Side-chain substitutions in a minibinder against a Paenibacillus protein

The surface that the binder covers on its target, an Immunity MXAN-0049 protein domain-containing protein from Paenibacillus, consists mostly of loops. One loop presents leucines, a valine and prolines, while other stretches mix aromatic and charged side chains with accessible backbone.

The target sequence is: MCYILLPAEIYPDRYWFKYSFHDSPDHLNFKKGTVQKDWAKSPKFHLQGEVDLGRLLHFDWFMTDGPDLIGPRLASLIRKYAPRDVQLIDAEVTVNGEPLKGFQVPNITSVINCLDMEESVYVPLLPGVHGSPPHFISVAFRPDALQGHGLVRSNEDISLIVASAEFVEACHAESITGIRFQENL

The starting design, a three-helix minibinder of 71 residues, is: MKTAEELDMEIKEAIEIAKKTRKFEKVEELLDELAKVIDELVDENPGDEELHGYLVFWYANLLNQYEYIKR

A model of the two together, with the target as the first chain:
Amino acid sequence: MCYILLPAEIYPDRYWFKYSFHDSPDHLNFKKGTVQKDWAKSPKFHLQGEVDLGRLLHFDWFMTDGPDLIGPRLASLIRKYAPRDVQLIDAEVTVNGEPLKGFQVPNITSVINCLDMEESVYVPLLPGVHGSPPHFISVAFRPDALQGHGLVRSNEDISLIVASAEFVEACHAESITGIRFQENL
Amino acid sequence: MKTAEELDMEIKEAIEIAKKTRKFEKVEELLDELAKVIDELVDENPGDEELHGYLVFWYANLLNQYEYIKR
Repeated sequence: MCYILLPAEIYPDRYWFKYSFHDSPDHLNFKKGTVQKDWAKSPKFHLQGEVDLGRLLHFDWFMTDGPDLIGPRLASLIRKYAPRDVQLIDAEVTVNGEPLKGFQVPNITSVINCLDMEESVYVPLLPGVHGSPPHFISVAFRPDALQGHGLVRSNEDISLIVASAEFVEACHAESITGIRFQENL
Repeated sequence: MKTAEELDMEIKEAIEIAKKTRKFEKVEELLDELAKVIDELVDENPGDEELHGYLVFWYANLLNQYEYIKR
């Protein structure tokens, strides 16, 4: 059994991080399943305005206008349950004018054919573009879809993150916040 | 005619507005316009698979941001 990883349904706007696009790597580099090697600049994030750190740090997955961003609890779970699937990249994070440590960009580099294309429902993403990749309405998974991986990007739709039952159970056991898991879209 | 880069800026701005207003028509219109610009760029550059892949990936990323906030 595997699950779609989705952002939380409720996430306060004031905890939405801003990415420093002009002083950071291209955020798309962290969303296409490729290992990143050399970069001159660290990914940089900040919050607009002041927040209560205690309330902010109840989240483990943070919404941003750039790459995905996670805190130390979720990073530890990734190192334990999906160590070969994710490149954790240290992020420079500023909150209330002060740097915070322990935040990372989770670059999911395991890319796997995990969807049953006969049972899944999809349309062309860009109908006017020949060879357009699919945009899924609903998904069905292949038998043994994750092939022993804990966290992957679907090769069928690289934006789709799929988690193992073991990873989901670990997240639930630690009350990880900022994401949710569903069997379908 | 707007460029893909101009549309990217406008879409990101429209997304920020839509987060507050919960009105998504402008984002949807801009995404449709970007799809048309991409279609034209693909037609003008046949055989440039690297460019085509980048444009599609770019569009997908913006569409995903829109879908996330619309829920």

Nothing here is measured in a laboratory: structures and outcomes alike are computed predictions. In the starting model, helix 3 supplies most of the contacts, with helix 1 beside target W16 and K18 and helix 2 beside target L126 and V129. Each variant is made from the running best, initially the starting design, and is compared with it.

The substitution N61L replaces a helix 3 asparagine that rests against target L28 and hydrogen-bonds to target K31. It is predicted to be harmful and is set aside. The model cannot place this variant with confidence, so its contacts are unknown. Leucine has no side-chain hydrogen-bonding group, which may matter at this partly polar site.

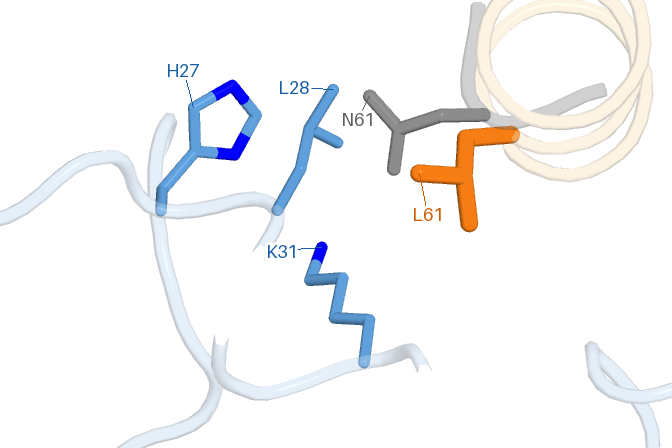
Binder N61L, with the old side chain in gray, the new one in orange, and target H27, L28 and K31 in blue. Dashes in these pictures mark polar contacts in a single prediction; the description keeps to bonds found in a majority of the models.

V56F, also on helix 3, changes a valine that touches target L126 and P133. By the model, the variant is far more likely to bind, and it becomes the running best. Phenylalanine keeps both contacts and extends to target V129, G131 and S132, while binder D39 and A60 now meet target V129 and L125, respectively. The broad ring probably fills space along this loop that valine leaves empty.

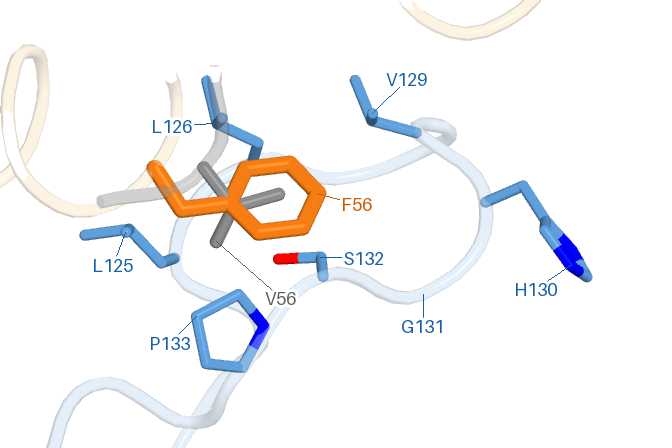
Binder V56F beside the target loop bearing L126, V129, G131, S132 and P133.

R71N replaces the binder's last residue, an arginine close to the similarly charged target R180. The substitution is predicted to be harmless but no real help, and it is not kept. The asparagine has no lasting target contact, though binder N64 gains a hydrogen bond to target S159. Repulsion at this chain end apparently costs little.

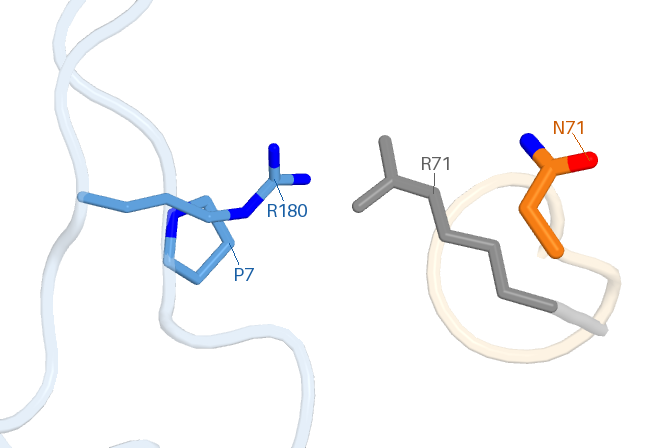
Binder R71N with target P7 and R180.

A60G removes a helix 3 methyl group that lies against target L125. The modelled likelihood of binding is about the same, and alanine stays. Glycine only grazes that leucine, suggesting that this small contact contributes little.

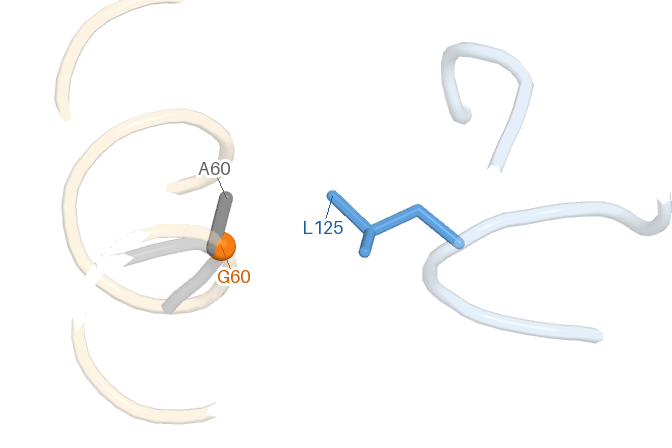
Binder A60G with target L125.

K19M/F57Y/I69K alters helices 1 and 3. Binder K19 forms a salt bridge with target D13 and lies against target W16, near the positive target K18. Binder F57 touches target K32 and I158, and binder I69 touches target W16. The combination is predicted to be harmful and is dropped. Tyrosine and the new lysine keep their predecessors' partners, but methionine has no steady contact, and the salt bridge from binder E16 to target K18 disappears. Lost charge pairing is a plausible cause, although no substitution is tested alone.

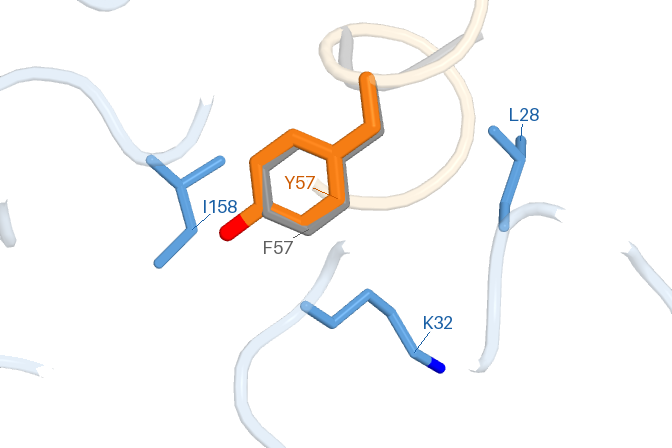
Binder F57Y with target L28, K32 and I158.

In L63E/Q65H, the original helix 3 leucine sits against target H135, and the glutamine just reaches target D65. The model rates this variant far less likely to bind, so the running best stands. Histidine meets target W16 and D65, but glutamate finds no steady partner, and binder K19 and A60 lose target W16 and L125, respectively. Trading nonpolar packing for an unpaired charge may be costly, though the histidine could also contribute.

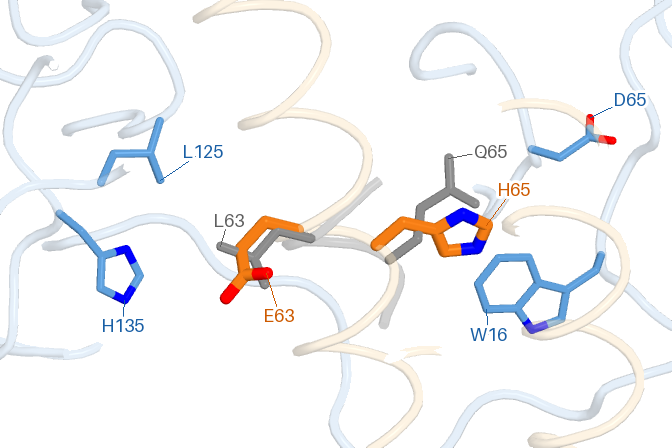
Binder L63E/Q65H with target W16, D65, L125 and H135.

N61H/R71Q replaces the asparagine that contacts target L28 and K31, together with the arginine near target R180. The pair is predicted to be helpful, and both substitutions enter the running best. Histidine settles against target H27 and G66 and hydrogen-bonds to the backbone of target D65, while binder Q65 gains a bond to the backbone of target T64. Binder Q71 makes no stable contact. Given the neutral result for R71N, these backbone bonds are a reasonable explanation, but N61H is not isolated.

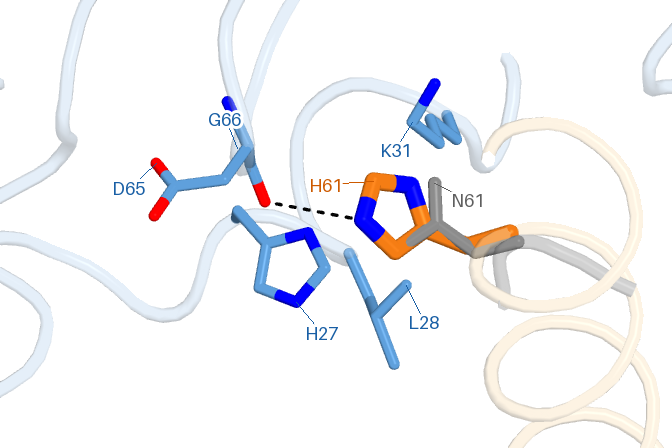
Binder N61H with target H27, L28, K31, D65 and G66.

K19V/F56I/Y59V changes the lysine at target D13 and W16, the phenylalanine lying along the target loop from L126 to P133, and a tyrosine against target L125 and L126. It is predicted to be very harmful and is discarded. Of those target partners, binder V19 retains only W16, binder I56 only V129 and P133, and binder V59 only L126. The binder shifts, gaining helix 1 contacts while helix 2 loses contacts with the loop. The smaller, branched side chains probably cover the loop poorly, and the missing salt bridge may add to the cost.

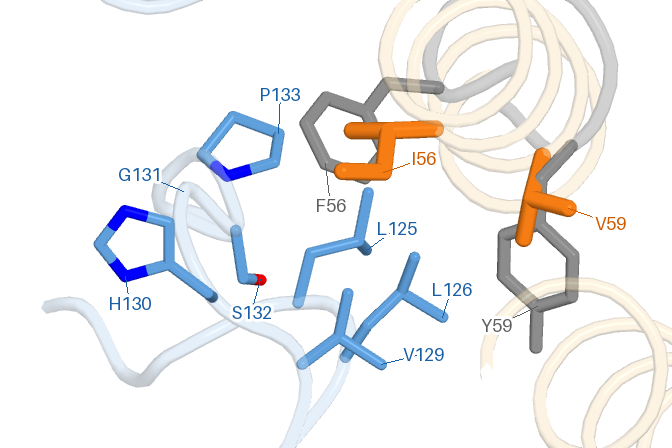
Binder F56I/Y59V with target L125, L126, V129 and P133.

K12I/I69M replaces a helix 1 lysine lying on target F21 and a helix 3 isoleucine lying on target W16. By the model, this variant is less likely to bind, and it is not retained. Binder I12 still meets target F21, but methionine has no steady contact, and binder H61 loses target G66 and its backbone bond to target D65. These losses may outweigh the contacts that binder F57 gains with target K31 and S159.

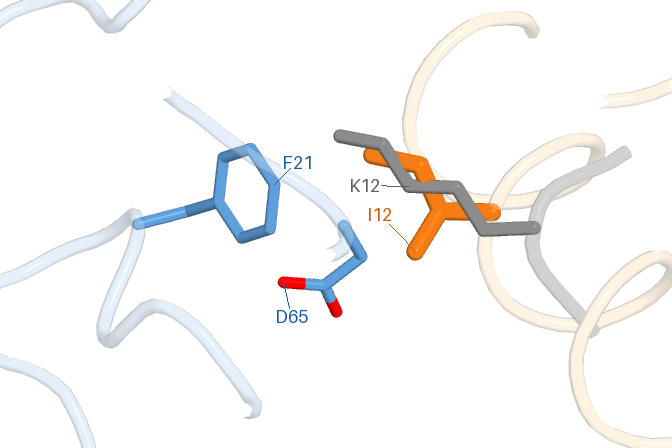
Binder K12I with target F21 and D65.

A35G/Y54A trims a helix 2 alanine that brushes target L126 and V129, and a helix 3 tyrosine that lies against target D26 and L28 and hydrogen-bonds to the aspartate. The predicted harm is large, and neither substitution is kept. The binder moves, leaving glycine without a steady partner and the new alanine just within reach of target P127. Contacts with target F21, L28 and D65 are lost elsewhere. The tyrosine may help orient the binder, although glycine could also destabilize helix 2.

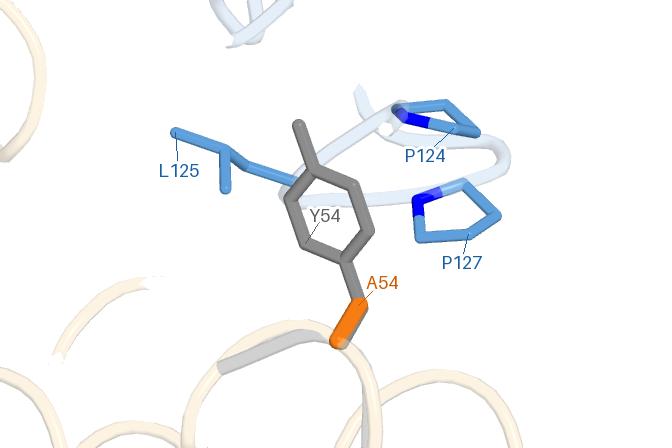
Binder Y54A, with the old binder overlaid on the new pose, near target P124, L125 and P127.

Y54W/Y59I exchanges the same tyrosine at target D26 and L28, along with the one at target L125 and L126. Binding is far less likely in the model, so both tyrosines stay. Tryptophan touches only target L28 and isoleucine only target L126, while binder I38, V42 and A60 lose their loop contacts. The missing hydroxyl at position 54, the missing ring at position 59, or both could be responsible.

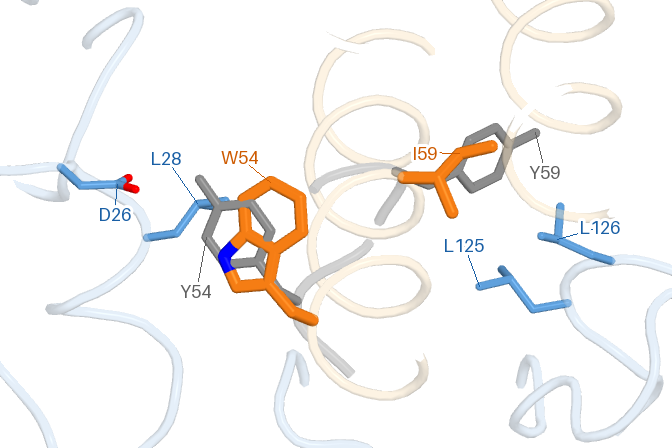
Binder Y54W/Y59I with target D26, L28, L125 and L126.

A35L/H61Y/N64H enlarges the alanine near target L126 and V129, the histidine at target H27, D65 and G66, and an asparagine that skims target H135 and S159. Together they are predicted to be very harmful, and the running best is unchanged. Leucine reaches target L126 and P127, tyrosine bonds to the backbone of target D65 and G66, and the new histidine bonds to target S159. Binder A60 and L63 lose target L125 and H135, respectively, but the contacts do not readily explain so large a decline.

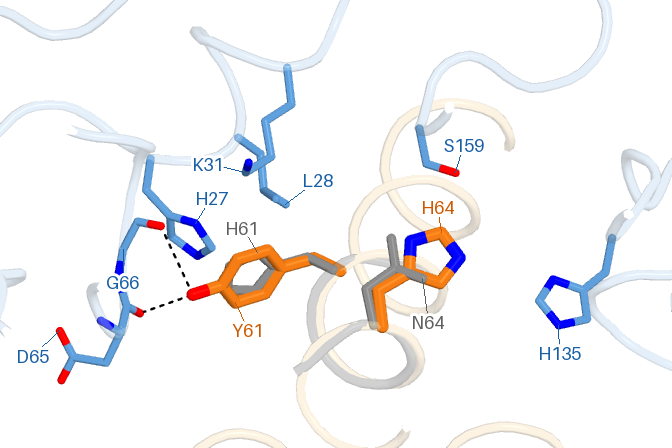
Binder H61Y/N64H with target H27, L28, K31, D65, G66, H135 and S159.

A60I/Q65R replaces the alanine against target L125 and the glutamine bonded to the backbone of target T64. The model finds the variant less likely to bind, and it is left behind. Isoleucine keeps the leucine contact, while arginine lies against target D65 without the former backbone bond. Contacts with target F21, G66 and H135 are lost elsewhere, perhaps because the added bulk disturbs the seating of helix 3.

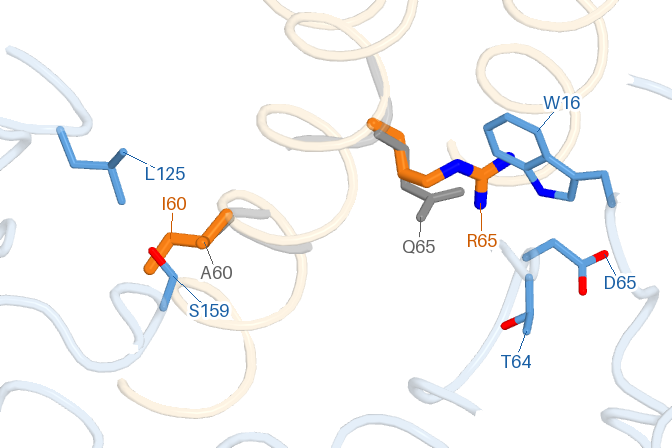
Binder A60I/Q65R with target W16, T64, D65, L125 and S159.

K19R changes only the helix 1 lysine that pairs with target D13 and rests on target W16. It is predicted to be harmless, with no clear gain, so lysine remains. Arginine preserves both interactions, though binder W58 loses touch with target L28. Either long, positive side chain appears to suit this site.

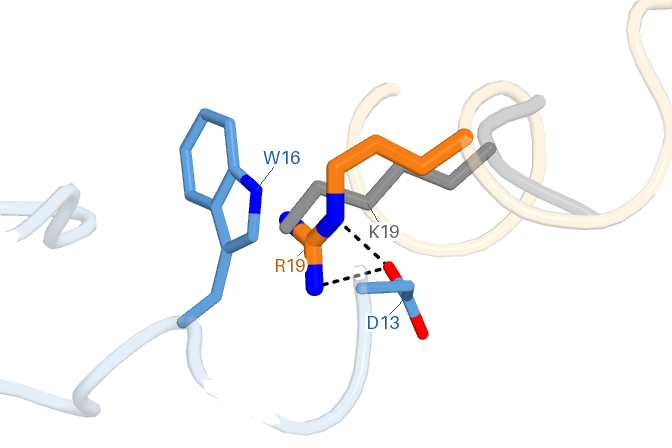
Binder K19R with target D13 and W16.

K12L/F57L/W58M replaces the lysine on target F21, the phenylalanine against target L28, K32 and I158, and the tryptophan on target L28. This variant is more likely to bind, by the model, and becomes the running best. Binder L12 and M58 keep their predecessors' partners, and binder L57 meets target L28, K31 and K32. Elsewhere, binder M9 reaches target F21, binder H61 reaches target L28, and binder N64 bonds to target S159. Nonpolar side chains of moderate size may let the helices fit more closely, though the individual contributions are unresolved.

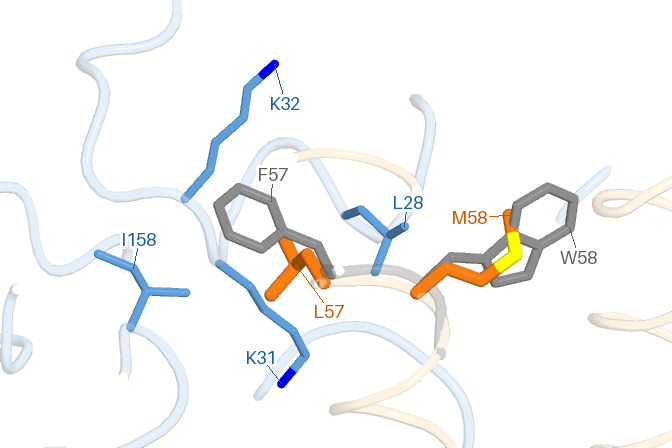
Binder F57L/W58M with target L28, K31, K32 and I158.

D8S/D39R removes a helix 1 aspartate that scarcely reaches target H27 and a helix 2 aspartate against target V129. The predicted effect is neutral, and neither change is adopted. Serine has no steady contact, arginine still meets target V129, and binder M58 and H61 lose target L28. Neither negative charge seems essential.

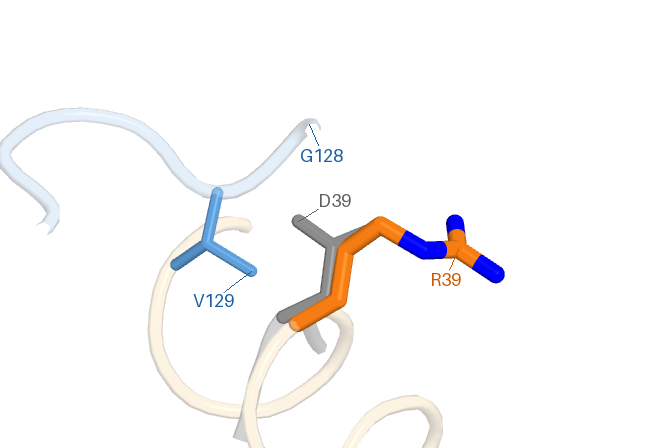
Binder D39R with target G128 and V129.

The best design overall carries K12L/V56F/F57L/W58M/N61H/R71Q. Its interface is modelled with confidence, and it is predicted to be far more likely to bind than the starting design.

Its sequence is: MKTAEELDMEILEAIEIAKKTRKFEKVEELLDELAKVIDELVDENPGDEELHGYLFLMYAHLLNQYEYIKQ

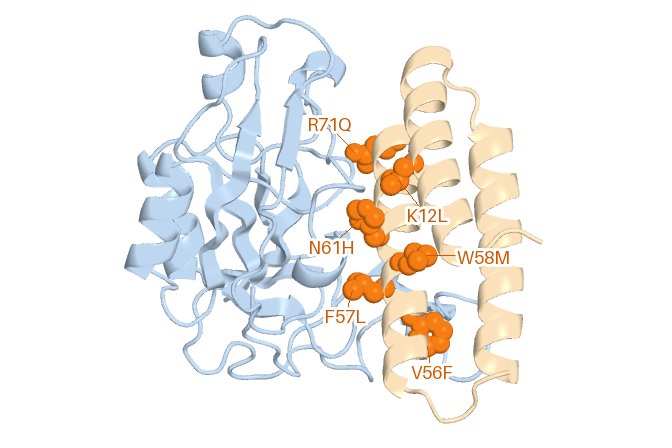
The whole final complex, with the target in pale blue, the binder in pale orange and the side chains that differ from the start as orange spheres.

The predictions favor an interface carried by binder helix 3. The clearest preference is for phenylalanine at position 56, spread along the target loop from L126 to P133. Evidence from combined substitutions supports tyrosine at 59 against target L125 and L126, tyrosine at 54 bonded to target D26, and medium-sized nonpolar residues at 57 and 58 around target L28. It also favors histidine at 61 and glutamine at 65 for bonding to the target backbone, leucine at 63 against target H135, and isoleucine at 69 against target W16. On helix 1, the favored arrangement has leucine at 12 beside target F21 and lysine or arginine at 19 near target D13. Binder E16, E67 and Y68 also make contacts, but their importance is untested.

The predictions disfavor leucine at binder position 61, as well as combinations that remove the aromatic rings at 54, 56 or 59, put a charge at 63 or 69, or add bulk at 60 and 65. They also caution against valuing new contacts for their own sake, since several variants gain them in one place while losing them in another and rank lower overall.